Our target is a nuclear transport factor 2 family protein from Clostridium.

Here is its sequence: MKILISTITALNLLLSNGSVAQSNVNRSPRIIDAFILAYDAMIKGNNEPILDYLILDMESVYFADTTPVERERAIQYFQKYNKPVLNASLFKLQQIGLADEMGNLKIKGTLLMMTSVQSGEKQGLIVEGYKYYGPVGAARFKITLDVINDKWQVIKVDLLSIS

And here is the starting minibinder: GLVLEITPEQLPAALDIMDDIYYEEKEKYAKLGDDNLEYSHLFKIEVDGDKFKIRAINNDDLLIELAERLAEYFASLQ

Predicted complex (target, then binder):
């Protein structure tokens, strides 16, 4: 059991889990790193600048297997753009009053979100999502990623539409 | 009612702390058999110029807790 094993073997992370979980999976890069690169590719994928806030949606189902520490690492990675970095979905922004029912943001933000994550070739992923400024101001991207030399890399960036 | 006014610099930390409070409250509600707690049930933010005004919806103790944790966070930075 995940939690039970975590509490008991987090005391001690028993080696025997190693053969099934540890020695083979230790070389697999973390999925959070693919998602960081996908969001970064959306930022660089067209000429629209990041506004006053960079907002990462890390609340979707795709992030269910990531940890809080990993999501904090994502926030730290995006500090390189010198804007406040928030973790919020459009839904959360709407619920707390920072976006309206139509999806207009009440702060000058650039929101990155994923709408699809699918297996790519070999060990890769295909991520689709938006660089979102509003309901009539979003760019849709398809980001192809793969693991090369034990590291996630962006293979291709496709701008699918602009609305 | 009570209003907590924060700056843009404080907004990222405020949202993180609101998340912490939301999950703490969600756990309490789950123990009572209620899995329907949403962010909109706890807090509302209004944009007022270059400031943000945060209100608690039904429990001002949560707003006080947010303010205290936010103050502690920034005090810990020096």
């Amino acid at each position: 059991m995940k939690i039970l094993i975590s509490t008991i073997t987090a005391l001690n992370l028993l080696l025997s889990n190693g053969s099934v979980a540890q020695s083979n999976v230790n070389r697999s890069p973390r999925i959070i790193d693919a998602f960081i690169l996908a969001y970064d590719a959306m930022i660089k994928g067209n000429n629209e600048p990041i506004l006053d806030y960079l907002i990462l949606d890390m609340e979707s189902v795709y992030f269910a297997d990531t940890t809080p520490v990993e999501r904090e690492r994502a926030i730290q990675y995006f500090q390189k753009y010198n804007k406040p970095v928030l973790n919020a979905s459009l839904f959360k922004l709407q619920q707390i009053g920072l976006a309206d029912e139509m999806g207009n943001l009440k702060i000058k933000g650039t929101l990155l979100m994923m709408t699809s994550v699918q297996s790519g070739e070999k060990q890769g992923l295909i991520v689709e999502g938006y660089k979102y400024y509003g309901p009539v101001g979003a760019a849709r991207f398809k980001i192809t990623l793969d693991v090369i030399n034990d590291k996630w890399q962006v293979i291709k960036v496709d701008l699918l539409s602009i609305s | 009612g009570l209003v907590l006014e924060i700056t843009p610099e404080q907004l990222p930390a405020a949202l993180d702390i609101m998340d912490d409070i939301y999950y703490e409250e969600k756990e309490k509600y789950a123990k009572l058999g209620d899995d329907n707690l949403e962010y909109s049930h706890l807090f509302k933010i209004e944009v007022d110029g270059d400031k943000f005004k945060i209100r608690a919806i039904n429990n001002d103790d949560l707003l006080i807790e947010l303010a205290e944790r936010l103050a502690e966070y920034f005090a810990s930075l020096q």

None of these binders has been made or tested; every structure and outcome is a computed prediction.

## Design 1

We begin with L11V+E38Y. In the binder's first helix, L11 rests against target Y53 and L86, while its loop residue E38 hydrogen-bonds to target Q95. Our model suggests that the pair hinders recognition, so we keep the starting design.

The binder shifts, V11 no longer reaches target L86, and Y38 only grazes Q95. Either the shorter side chain or the missing hydrogen bond could be responsible.

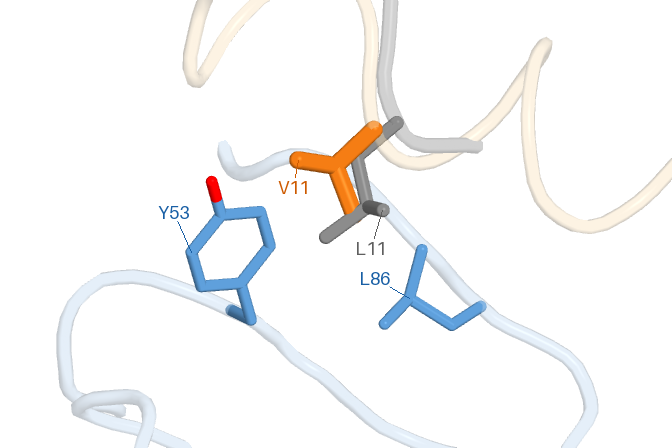
L11V beside target Y53 and L86, with the old side chain gray, the new one orange and target residues blue. Dashes in these pictures mark polar contacts in a single prediction; the discussion ignores those that don't recur across predictions.

## Design 2

L11F+E38V revisits those positions, facing target Y53, L86 and Q95. The predicted effect is strongly unfavorable for binding, and we keep neither change.

F11 trades target Y53 for L98, V38 cannot make the side-chain hydrogen bond, and binder V47 loses target K106. The ring may be too bulky, though we cannot separate the two changes.

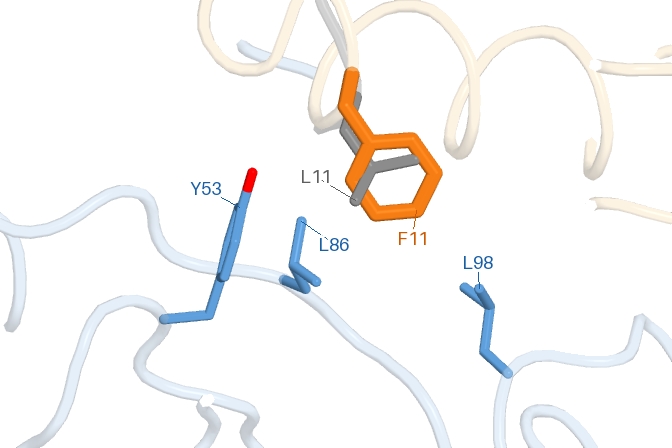
L11F among target Y53, L86 and L98.

## Design 3

N36G+N58R changes two binder loop residues that have no lasting contact with the target. With this variant, the binder is expected to bind about as before, so we stay where we are.

Although the pose moves, neither new residue engages the target, which probably explains the result.

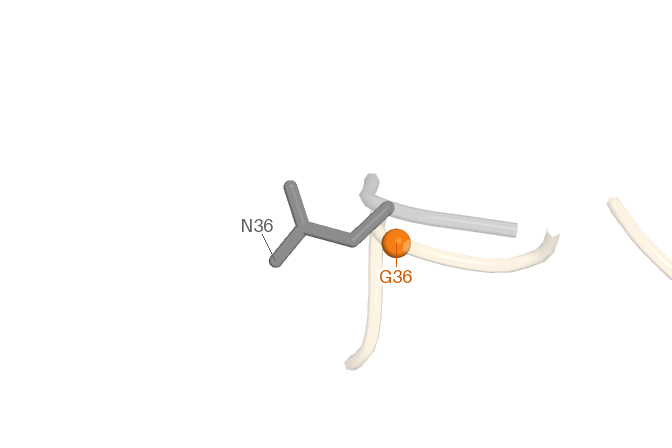
N36G, with no target residue near enough to draw.

## Design 4

Next comes L2E+V47I. Binder L2 sits in a loop off the interface, and V47, in the second strand, touches target K106. Predicted affinity improves, and this becomes the current lead.

I47 keeps that contact and adds target L98, while E2 finds no partner. Isoleucine's extra carbon may fill a hydrophobic gap, but it is not tested alone.

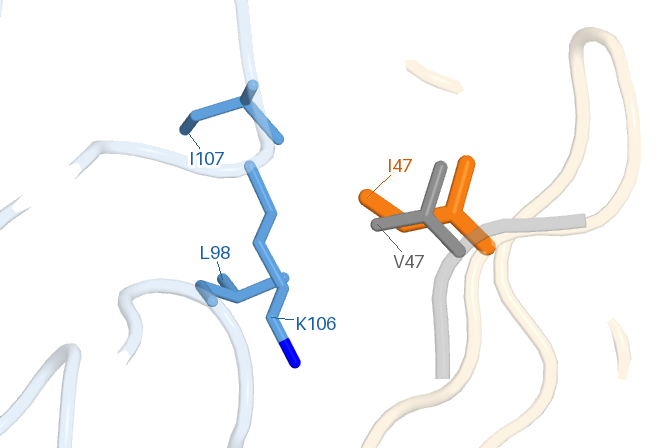
V47I beside target L98, K106 and I107.

## Design 5

Now consider Y39T+F43N. The binder's loop residue Y39 lies against target K92, Q95 and I96, and F43, in the second strand, brushes the last two. Our model suggests that these changes hinder recognition, and we drop them.

Both replacements hardly reach the target, and binder S40 loses its backbone hydrogen bond to target Q95. The tyrosine ring may help seat the whole loop.

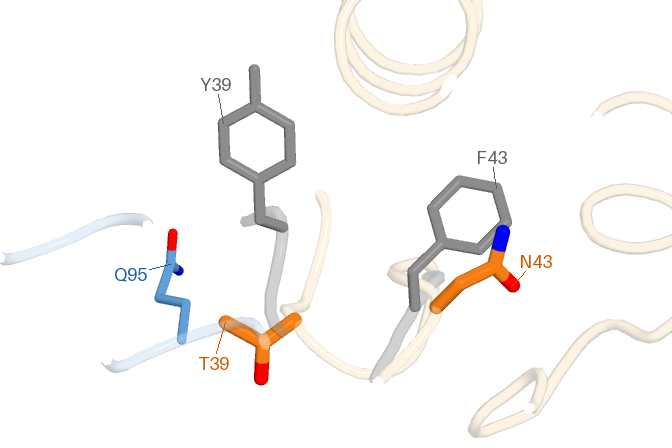
Y39T+F43N near target Q95, with the old binder overlaid on the new pose.

## Design 6

In L15P+F52I, we change a helix residue touching target L86 and a third-strand residue touching target Y53, L98 and I107. The computed effect on binding is unfavorable, so the current lead stands.

P15 meets target I96 instead, and I52 retains only a faint touch on Y53. Losing the ring probably leaves a hollow, and proline may also strain the helix.

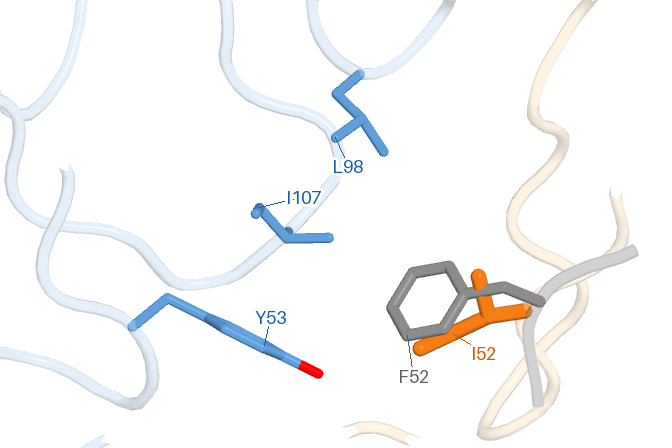
F52I among target Y53, L98 and I107.

## Design 7

Take D19E+I45Y. Binder D19, in the first helix, forms a salt bridge with target K92 near the like-charged E59. Binder I45, in the second strand, touches target L98 and shares a backbone hydrogen bond with I96. With both changes, the binder is predicted to bind far more loosely, and we discard them.

No reliable pose emerges, so we have no contacts to read. One guess is that tyrosine crowds the backbone pairing.

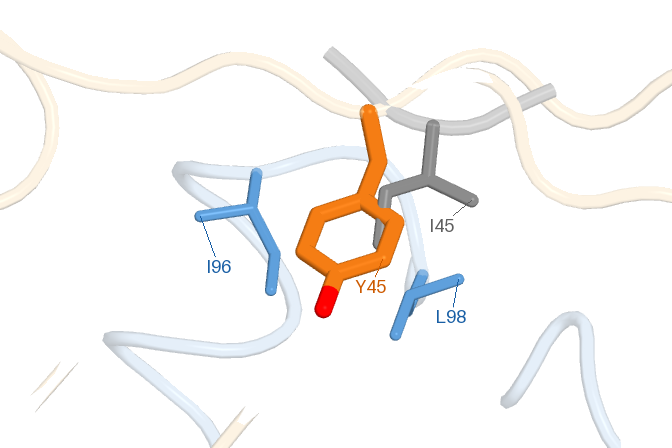
I45Y beside target I96 and L98.

## Design 8

D16S+M18I alters the first helix, where D16 lies near target E72 and M18 skims target I96. Modelled affinity rises over the current lead, and we carry both changes forward.

Neither new residue makes a steady contact, but the binder repositions, and its E38 gains a hydrogen bond to target Q95. Relief of repulsion between two acidic side chains is a plausible contributor.

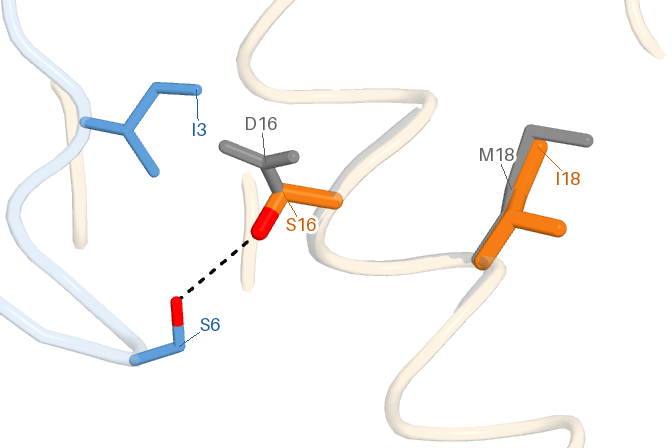
D16S+M18I with target I3 and S6, the old binder overlaid on the new pose.

## Design 9

D19G+I47V changes the binder's salt-bridge partner for target K92 and its strand contact with target L98 and K106. Our model suggests that recognition is essentially unaffected, and the current lead stays.

The salt bridge and the contact with target L98 go, but so does the repulsion from target E59. As the pose shifts, binder P8, L11 and P12 gain packing, which may offset the losses.

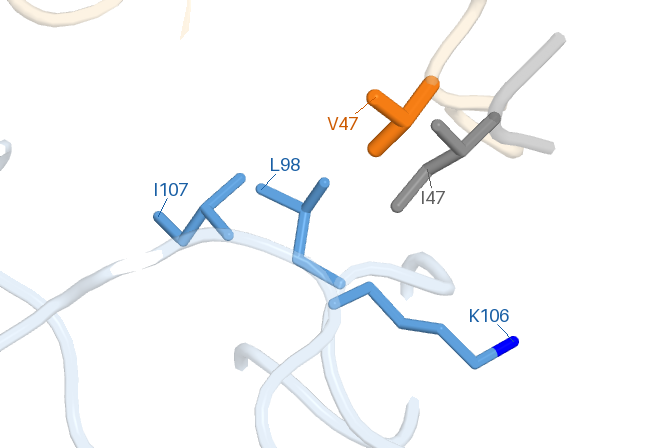
I47V beside target L98, K106 and I107.

## Design 10

We turn to L11R+K44Q. Binder L11 leans on target Y53, while K44, in the second strand, touches target I96 and hydrogen-bonds to the backbone of Q95. The predicted effect is strongly unfavorable, and we leave both behind.

The binder cannot be placed with confidence. Putting a charge into a hydrophobic patch is a likely cost, though losing the lysine could matter too.

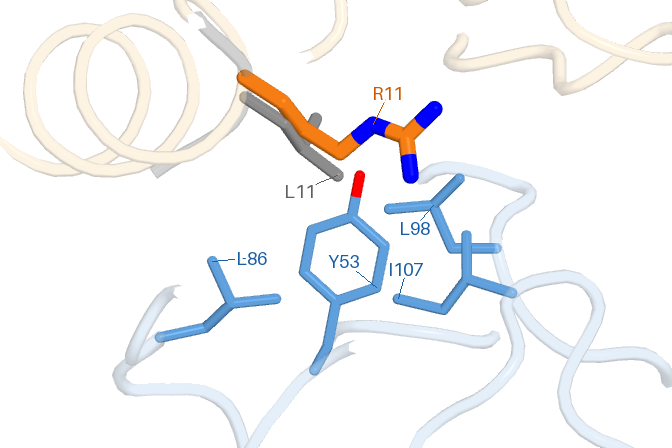
L11R overlaid on the earlier pose, with target Y53, L86, L98 and I107.

## Design 11

Here we have L11I+L15V+F43Y. Binder L11 touches target Y53, L15 touches L86, and F43 just grazes Q95 and I96. With these changes in place, the binder is expected to bind more tightly, and it becomes the current lead.

I11 and Y43 keep their predecessors' contacts. Binder V15 holds target L86 and adds I96, which binder I45 now also packs against, although I47 loses target L98. Snugger packing around target I96 may explain the combined gain.

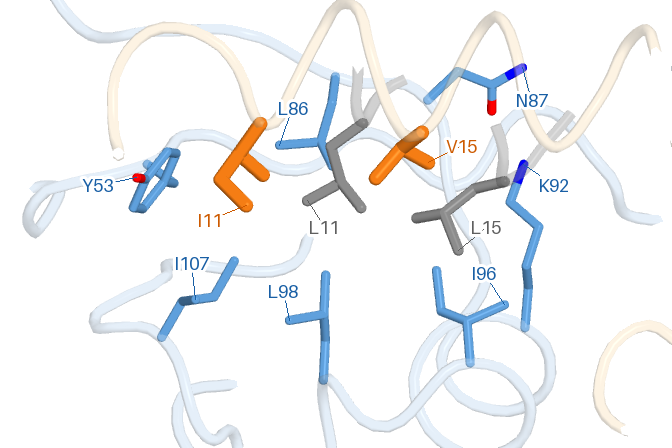
L11I+L15V among target Y53, L86, N87, K92, I96, L98 and I107.

## Design 12

P12K+F52Y replaces a first-helix proline resting on target P84 and the ring against target L98 and I107. Predicted affinity falls far below the current lead, so neither is kept.

Those contacts survive, and K12 even hydrogen-bonds to the backbone of target V85. The pose shifts and binder I45 loses its packing on target I96, but the contacts hardly explain so large a drop.

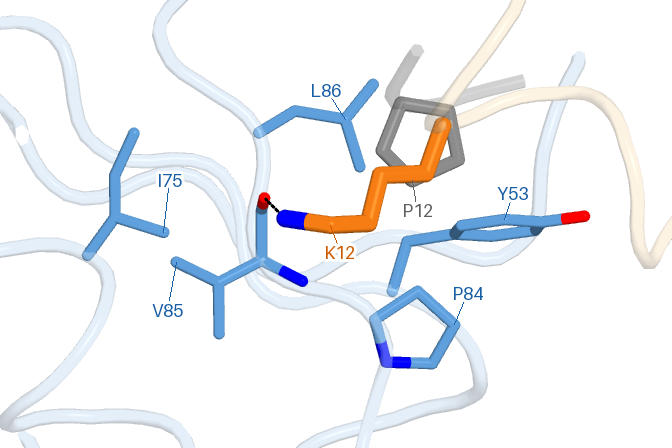
P12K with target Y53, I75, P84, V85 and L86.

## Design 13

In V15L+Y23Q, both positions lie in the first helix: V15 touches target L86 and I96, and Y23 has no regular partner. Our model suggests that recognition stays about the same, and we retain the current lead.

In a shifted pose, L15 keeps only target I96, and Q23 remains unengaged. Position 15 seems to accept either aliphatic residue.

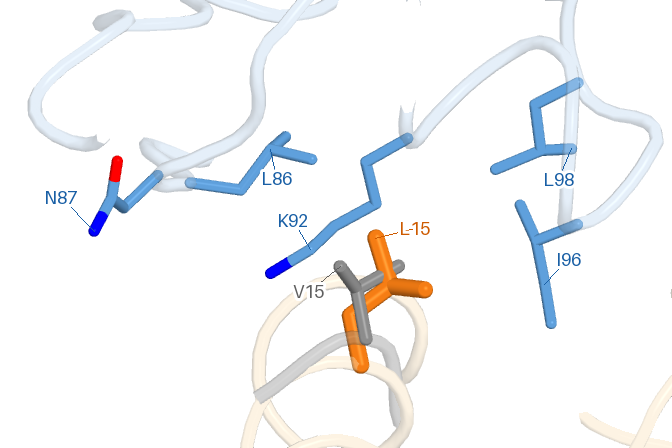
V15L with target L86, N87, K92, I96 and L98.

## Design 14

P12Q+V15L changes the proline on target P84 and the valine on target L86 and I96. The computed effect is strongly unfavorable for binding, and we set the pair aside.

Q12 moves to target I75 and L86 and hydrogen-bonds to the backbone of N87, while L15 keeps only target L86. Binder P8 loses its backbone hydrogen bond to target Y53. Since V15L was tolerated a moment ago, suspicion falls on P12Q; rigid proline may position this end of the helix.

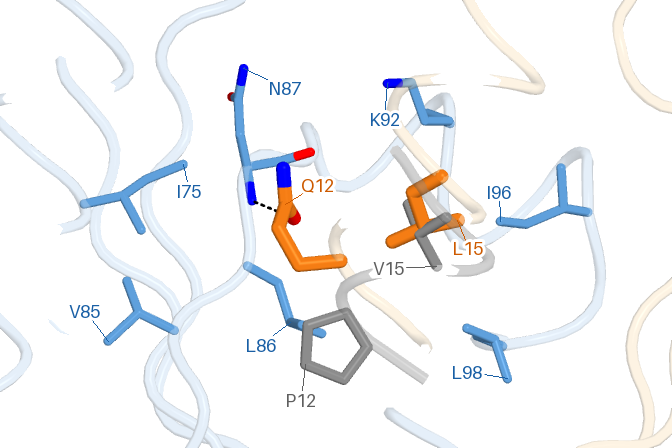
P12Q+V15L with target I75, V85, L86, N87, K92, I96 and L98.

## Design 15

Now P12Y+Y39T+I47L. Binder P12 meets target P84, Y39 spans target K92, Q95 and I96, and I47 touches target K106. With this variant, binding is predicted to be much looser, and the current lead holds.

Y12 moves to target I75 and L86, T39 keeps just a backbone hydrogen bond to Q95, and L47 switches to I107. The binder shifts, and its I11 and V15 lose target Y53 and L86, respectively. Removing the proline and the loop's ring probably both contribute.

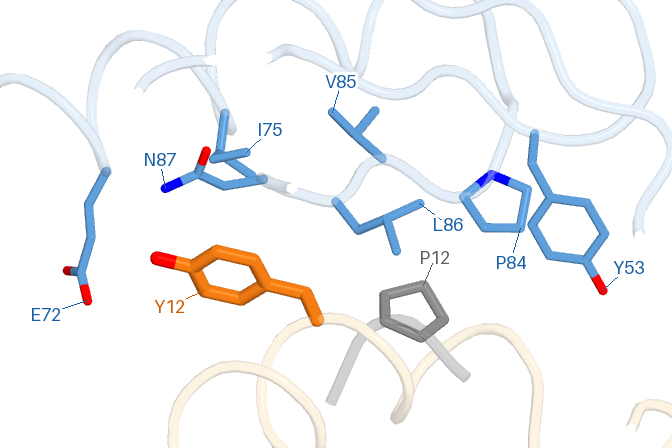
P12Y with target Y53, E72, I75, P84, V85, L86 and N87.

## What the predictions favor

Our best design carries L2E+L11I+L15V+D16S+M18I+F43Y+V47I. It has a confidently modelled interface and is predicted to bind far better than the start.

Here is its sequence: GEVLEITPEQIPAAVSIIDDIYYEEKEKYAKLGDDNLEYSHLYKIEIDGDKFKIRAINNDDLLIELAERLAEYFASLQ

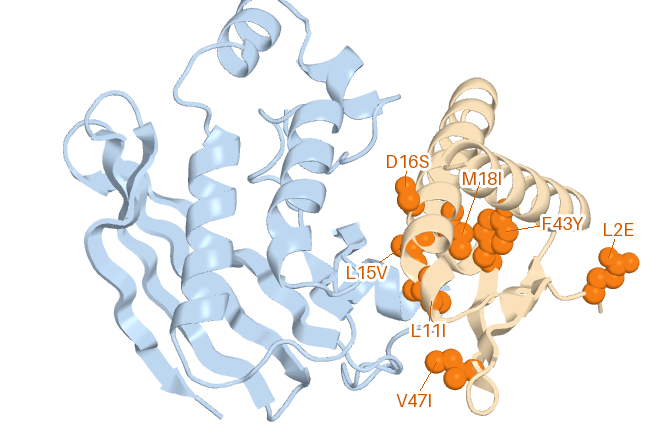
The final complex, with the target pale blue, the binder pale orange and side chains changed from the start as orange spheres.

So what does this target want? The predictions favor hydrophobic packing over its Y53, L86, I96, L98 and I107. On the binder, that means isoleucine at 11 and 45, valine or leucine at 15, and phenylalanine at 52, flanked by proline at 12 and isoleucine or valine at 47. They also favor keeping binder Y39, the hydrogen bonds from loop residues 38 to 40 to target Q95, and the backbone pairing of binder I45 with target I96. The salt bridge from binder D19 appears dispensable.

Because the changes came in groups, these preferences remain inferences. With that caution, the predictions favor avoiding charge or a ring at binder position 11, an acid at 16 near target E72, replacement of P12, and smaller side chains at 39 and 52.